Biochemist: The target is phage tail protein E from Pseudoroseomonas cervicalis.

Target sequence: MTEHMDDTLTITLPQPVAANGAEYSELTLREPTIGDMIEMMKAKTDLEQTQKLISLCSGLPIPAVSKLPIRVVTQAADFFARFIPPSPPTGAK

Starting minibinder: MAKKKKKKSEEEELKEILFEELLKEMKKKPRKFKRLFKAVFKAMEKDPDFSLEDFDKVYKKYGVDIPFMQFLFLLERFEEEEEKEKQ

Predicted complex (target, then binder):
Amino acid sequence: MTEHMDDTLTITLPQPVAANGAEYSELTLREPTIGDMIEMMKAKTDLEQTQKLISLCSGLPIPAVSKLPIRVVTQAADFFARFIPPSPPTGAK
Amino acid sequence: MAKKKKKKSEEEELKEILFEELLKEMKKKPRKFKRLFKAVFKAMEKDPDFSLEDFDKVYKKYGVDIPFMQFLFLLERFEEEEEKEKQ
Repeated sequence: MTEHMDDTLTITLPQPVAANGAEYSELTLREPTIGDMIEMMKAKTDLEQTQKLISLCSGLPIPAVSKLPIRVVTQAADFFARFIPPSPPTGAK
Repeated sequence: MAKKKKKKSEEEELKEILFEELLKEMKKKPRKFKRLFKAVFKAMEKDPDFSLEDFDKVYKKYGVDIPFMQFLFLLERFEEEEEKEKQ
């Protein structure tokens, strides 16, 4: 039996991030749901959508997500890309 | 189990499509993209904890309309190429 399923990702943070009186030293992402995607799409910008999705899938509050190093955010984005279908035909304008 | 579960062709194809679209946008405003990329890359070299909120400040300063996710994948590719050169 494999130790890791492709539906979660755990990232050890190089420095803990703190928000709302809590400190976080790991980022654990579950597979996003349709509900997560709907909530994410309510944000106006691509960056805010990324913050929102990380928050929804990890449980970290938005202020903590904002303090994540870009290198960590990139790993999260790569993980989410595994579950998002290819771009719609010709929607890239 | 030691099997690869990677769907290499579909995932790689999506990243290539997104990369090609980003290149088209960069060619429309090459000076702004070049300045943003240099600023972000320099900041990341000096500060390994360069955060999402730090990036947002730089991004807004240059007024560039870049798809954020595609920009992140570009940075990832650039870092991978630098690691190969050091080996």

Structural biologist: All structures and binding effects here come from computation, not measurement.

Biochemist: Does editing binder Asp49 to Asn give the target a stronger partner than the starting design?

Structural biologist: Yes, a stronger predicted partner. In this loop, aspartate only grazes target Pro14, Gln15 and Pro69, whereas asparagine rests against Gln15 and hydrogen-bonds to it, which probably explains the gain. This candidate becomes the baseline for further edits.

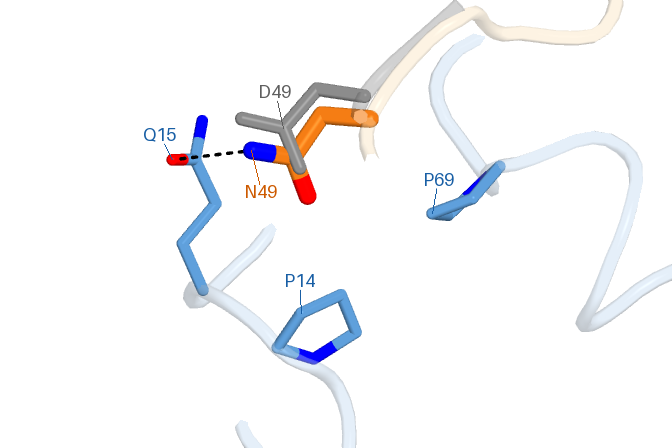
Asp49 to Asn, with the old side chain gray, the new one orange, and target Pro14, Gln15 and Pro69 blue. Here and below, any dashes link polar atoms that lie close in one sampled model; the discussion ignores those that don't recur across predictions.

Biochemist: How does Pro67 to Ser with Glu79 to Arg fare against the baseline?

Structural biologist: It fares better in the predictions, so both edits stay. The local contacts don't explain why: position 67 still just brushes target Asp46, and position 79 trades a salt bridge with target Arg71 for a like-charge encounter. The pose also shifts, bringing binder Met69 against target Thr50 and Phe80.

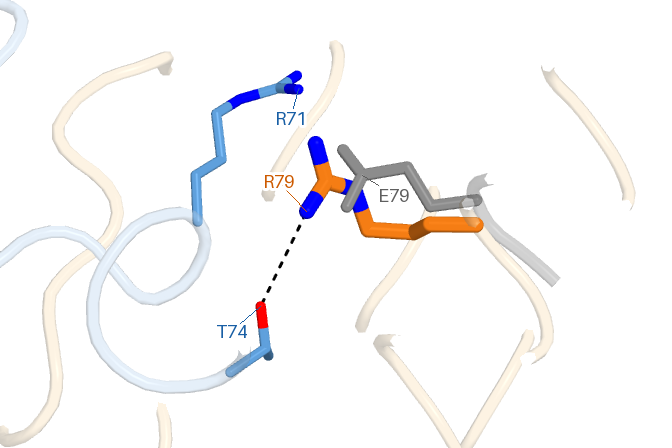
Glu79 to Arg near target Arg71 and Thr74, with the old binder overlaid on the new pose.

Biochemist: Take Phe50 to Met with Ile66 to Leu. Does binding drop?

Structural biologist: Yes, predicted binding drops, and the baseline stands. Methionine keeps phenylalanine's backbone hydrogen bond and packing with target Ile70, while position 66 loses a faint contact with target Asp46. Binder Asn49 also loses its hydrogen bond. Either edit could be responsible.

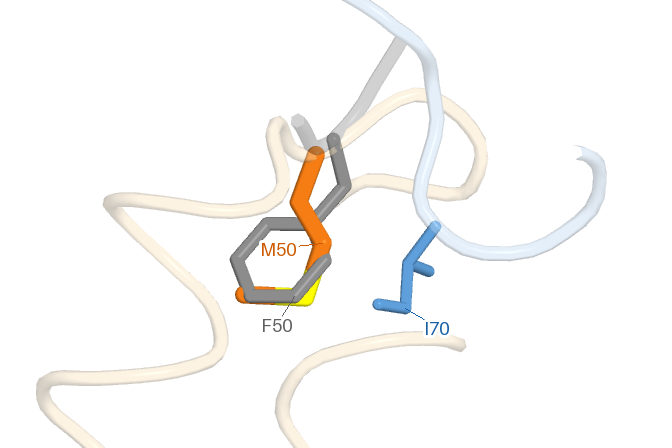
Phe50 to Met beside target Ile70.

Biochemist: Does Lys15 to Tyr hurt binding?

Structural biologist: Yes, it hurts predicted binding badly, so lysine stays. From the first helix, lysine forms a salt bridge with target Asp78 and hydrogen-bonds to its backbone. Tyrosine lies against target Ala81 instead, apparently a poor substitute for that charge pairing.

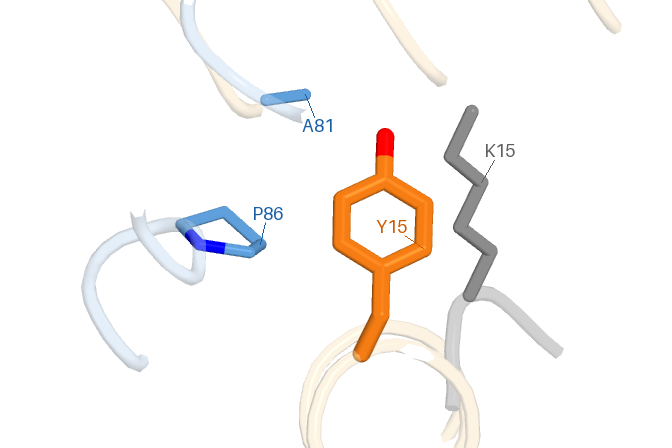
Lys15 to Tyr near target Ala81 and Pro86, with the old binder overlaid on the new pose.

Biochemist: Could Met44 to Asp with Asn49 to Met boost binding?

Structural biologist: No, the pair is expected to reduce it, and neither is kept. Binder Asp44 adds a salt bridge with target Arg71, but Met49 swaps the hydrogen bond to target Gln15 for packing. The pose shifts, and binder Lys15 loses its salt bridge. Those losses may outweigh the gain.

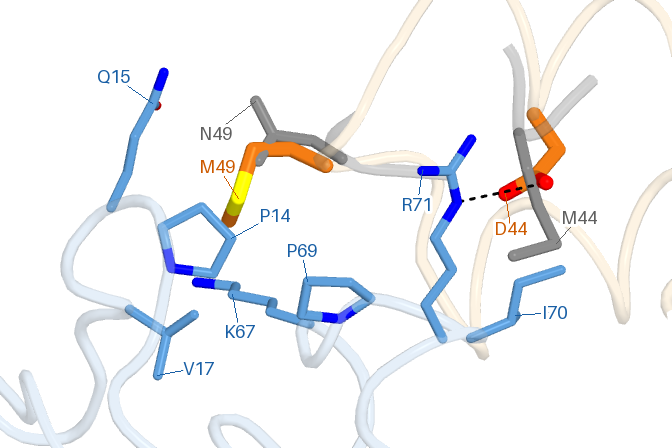
Met44 to Asp and Asn49 to Met, with target residues including Gln15, Pro69, Ile70 and Arg71.

Biochemist: Does Glu21 to Arg with Phe68 to Val make a stronger partner than the baseline?

Structural biologist: Yes, a stronger one as modelled, and both carry forward. In the fourth helix, the smaller valine keeps the backbone hydrogen bond to target Asp46 and sits against Thr50 instead of Leu47. Position 21 reverses charge but still only skims target Pro86. Neither edit can be credited alone.

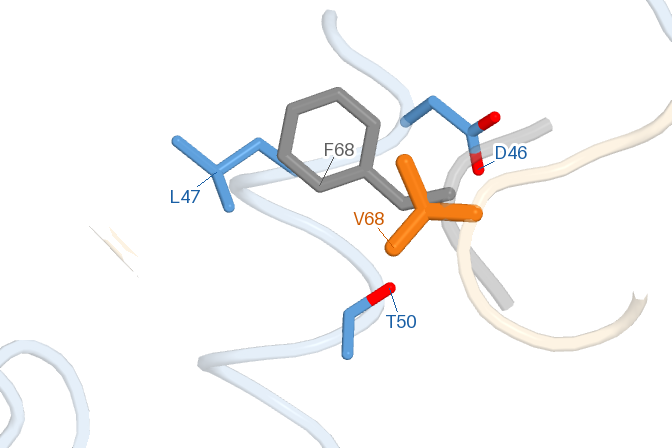
Phe68 to Val beside target Asp46, Leu47 and Thr50.

Biochemist: How does the candidate with Leu14 to Lys and Glu76 to Tyr fare?

Structural biologist: About equally in the predictions, so the baseline remains. Position 14 stays at the fringe of target Arg82. Tyrosine preserves glutamate's packing against target Thr74, Gln75 and Asp78 without the hydrogen bond to Thr74, suggesting that bond is dispensable.

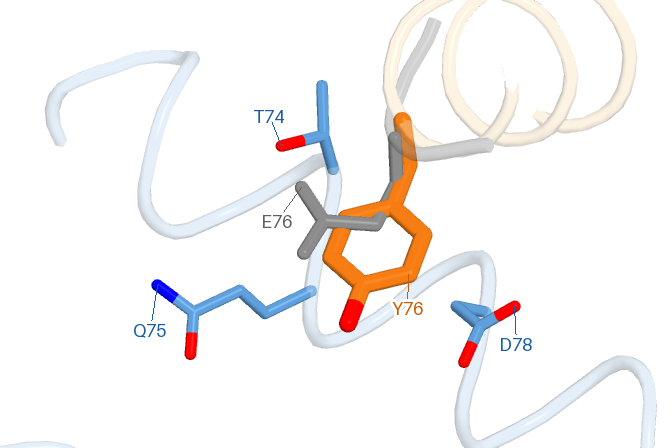
Glu76 to Tyr beside target Thr74, Gln75 and Asp78.

Biochemist: Consider Lys7 to Trp with Asp65 to Tyr. Does binding fall?

Structural biologist: Yes, computed binding falls, and both are discarded. Binder Lys7's salt bridge with target Asp7 disappears, as does binder Asp65's light touch on target Pro88. Neither aromatic replacement finds a lasting contact, but the cause of the decline is unclear.

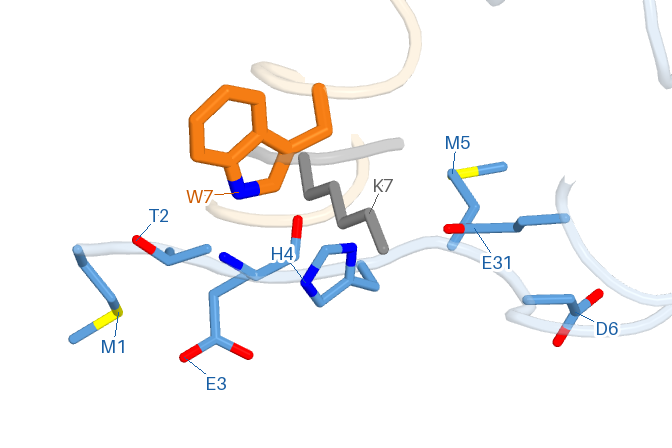
Lys7 to Trp, with target Met1 through Asp6 and Glu31.

Biochemist: Does Asn49 to Lys hurt?

Structural biologist: No, predicted binding is essentially unchanged, and asparagine stays. Lysine also hydrogen-bonds to target Gln15, so this position seems to suit a side chain that can donate a hydrogen bond.

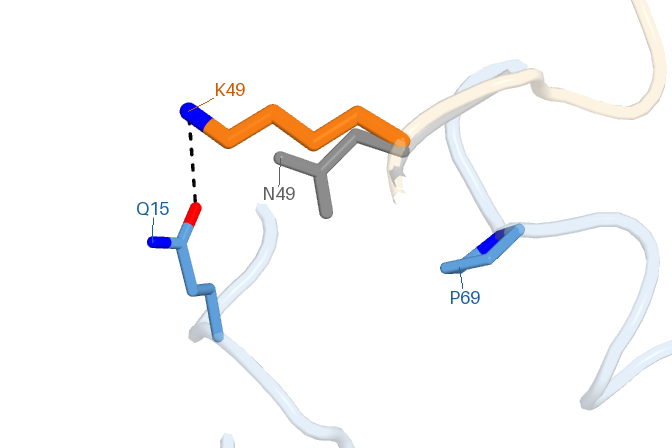
Asn49 to Lys beside target Gln15 and Pro69.

Biochemist: Could Gln70 to Leu strengthen binding?

Structural biologist: No, it is predicted to weaken it sharply and is not kept. Glutamine, in the fourth helix, lightly touches the target loop from Pro85 to Pro88. Leucine makes no stable contact, the pose moves, and binder Lys15 loses contacts with target Asp78. Polarity may matter here, though such faint contacts hardly explain so large an effect.

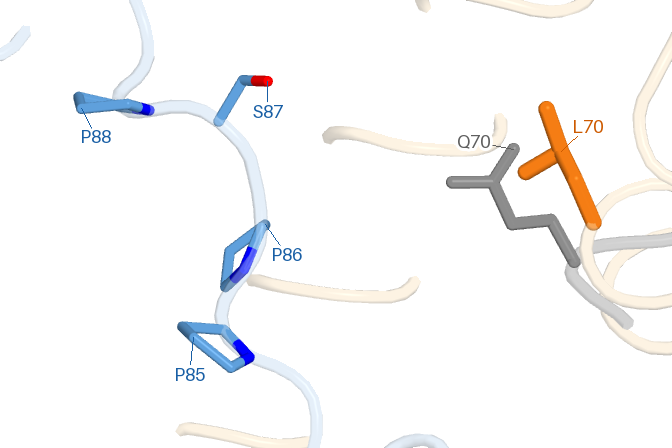
Gln70 to Leu near target Pro85, Pro86, Ser87 and Pro88.

Biochemist: Does Gln70 to Ser give the target a stronger partner?

Structural biologist: No, a weaker one by prediction, so glutamine remains. Serine grazes only target Pro86 and Ser87. It is polar, but perhaps too short to stand in for glutamine.

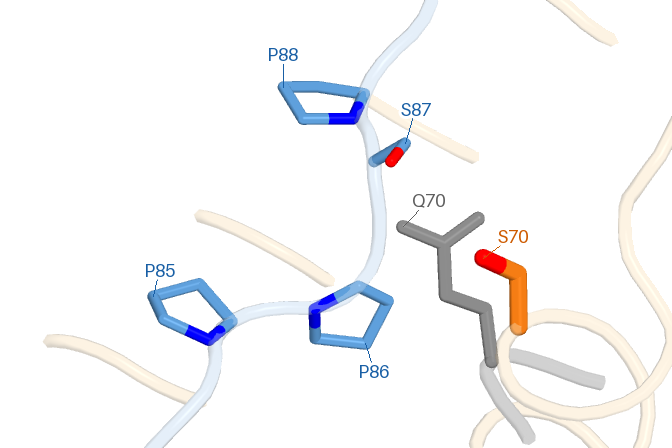
Gln70 to Ser near target Pro85 through Pro88.

Biochemist: How does Pro48 to Val compare with the baseline?

Structural biologist: It fares about equally as modelled and isn't adopted. This loop proline skims target Pro69 and Arg71, while valine settles against Arg71, to no evident benefit.

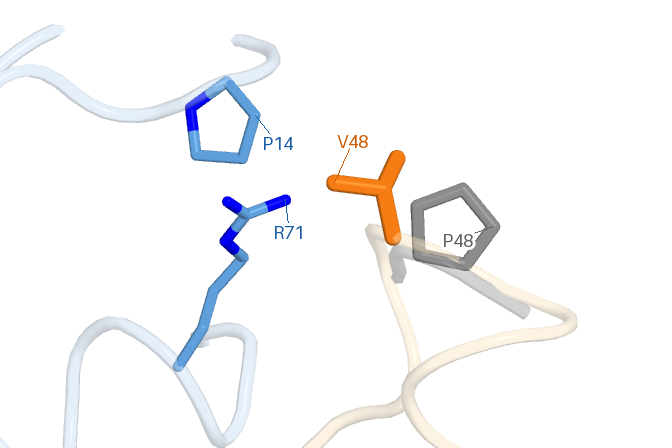
Pro48 to Val near target Pro14 and Arg71.

Biochemist: Now judge Lys7 to Glu. Does binding drop?

Structural biologist: No, predicted binding holds steady, and the baseline is unchanged. Glutamate gives up the salt bridge with target Asp7 and gains nothing. That bridge therefore seems to matter little, and its loss probably doesn't explain the earlier tryptophan candidate.

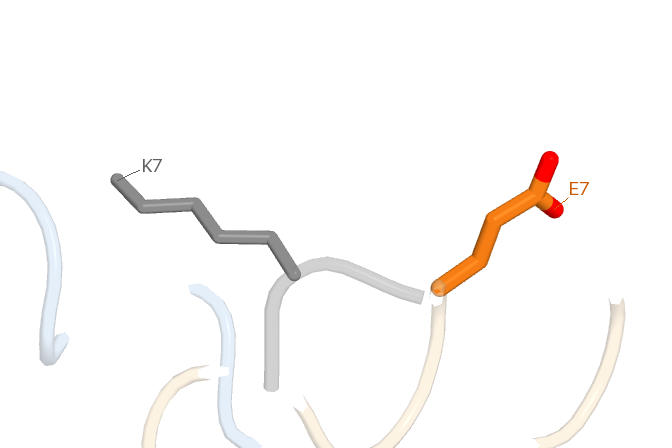
Lys7 to Glu, with the old binder overlaid on the new pose and no target residue close enough to draw.

Biochemist: Does Gln70 to Glu harm binding?

Structural biologist: No, computed binding is essentially the same, and glutamine stays. Glutamate loses the light contacts with target Pro85 through Pro88, so its similar size and polarity may count for more than touching that loop.

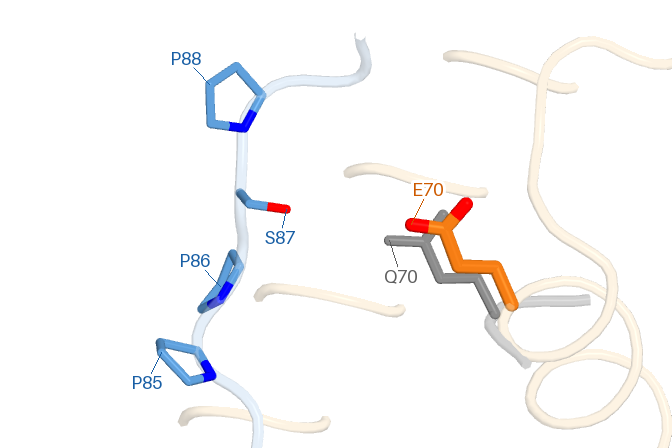
Gln70 to Glu near target Pro85 through Pro88.

Biochemist: Could Glu45 to Gln with Phe73 to Arg boost binding?

Structural biologist: No, a large reduction is predicted, and both are dropped. Position 45 has no lasting target contact either way. Arginine forms a salt bridge with target Asp78 but loses phenylalanine's packing against Asp78 and Ala81, while binder Lys15 loses contacts with Asp78. Removing the ring is the likelier cause, though it isn't isolated.

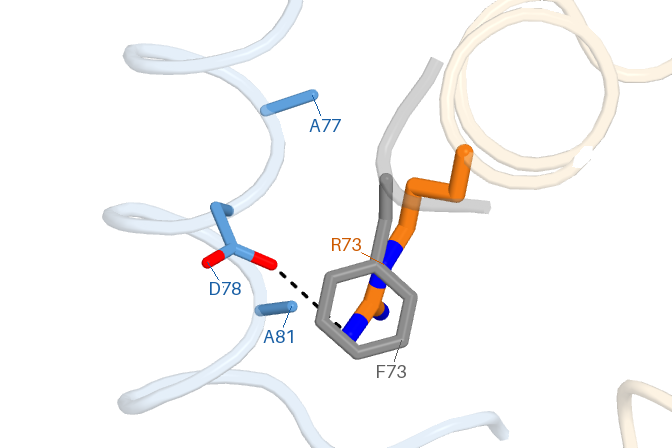
Phe73 to Arg beside target Ala77, Asp78 and Ala81.

Biochemist: Does Gln70 to His make a stronger partner?

Structural biologist: No, an equivalent one in the predictions, so the baseline holds. Histidine engages the loop that glutamine only brushes, resting on target Ile84 and Pro86 and hydrogen-bonding to the Pro85 backbone. A sizeable polar residue again seems sufficient.

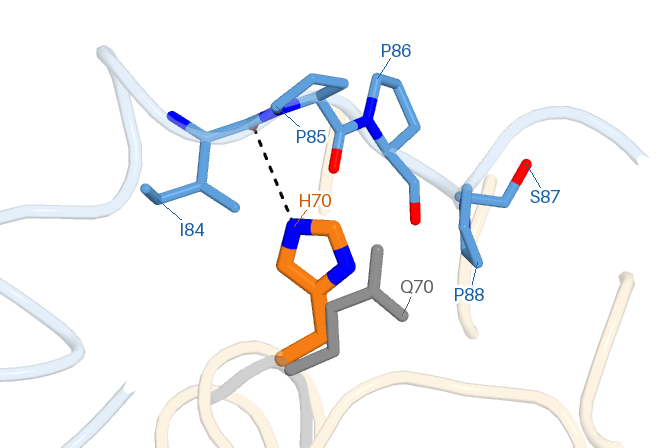
Gln70 to His beside target Ile84 through Pro88.

Biochemist: How does Leu14 to Arg with Phe73 to Tyr fare?

Structural biologist: Better, as predicted, and both are kept. Where leucine hardly reaches target Arg82, arginine hydrogen-bonds to its backbone and lies against Pro86. Tyrosine retains the ring's packing against target Asp78 and Ala81 and adds Ala77. Either or both may help.

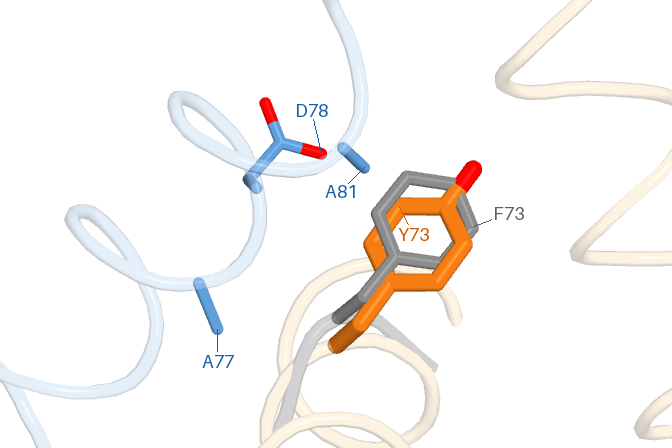
Phe73 to Tyr beside target Ala77, Asp78 and Ala81.

Biochemist: Which design is best overall?

Structural biologist: That candidate, which combines Leu14 to Arg, Glu21 to Arg, Asp49 to Asn, Pro67 to Ser, Phe68 to Val, Phe73 to Tyr and Glu79 to Arg. It is predicted to bind far better than the start, with a confidently modelled interface.

Final sequence: MAKKKKKKSEEEERKEILFERLLKEMKKKPRKFKRLFKAVFKAMEKDPNFSLEDFDKVYKKYGVDISVMQFLYLLERFREEEEKEKQ

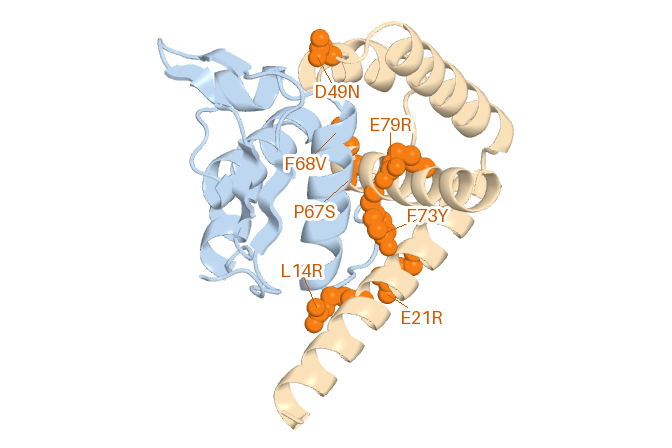
The final complex, with the target pale blue, the binder pale orange and side chains that differ from the start as orange spheres.

Biochemist: What does this target want from a binder?

Structural biologist: The predictions favor hydrophobic packing along the target helix from Ile70 to Ala81, supplied by binder Met44, Phe50, Leu52, Met69, Leu72 and an aromatic ring at 73. Backbone hydrogen bonds join binder positions 50, 52 and 53 to target Ile70, Leu68 and Ser66.

Around that core, they favor binder Lys15 facing target Asp78, a hydrogen-bond donor at 49 for target Gln15, and a sizeable polar residue at 70. Binder Arg14 and Val68 also look suitable, though each arrives with another edit.

They disfavor tyrosine at binder position 15, leucine or serine at 70, and probably arginine at 73. Above all, a new salt bridge seems a poor trade when it costs established packing or hydrogen bonds.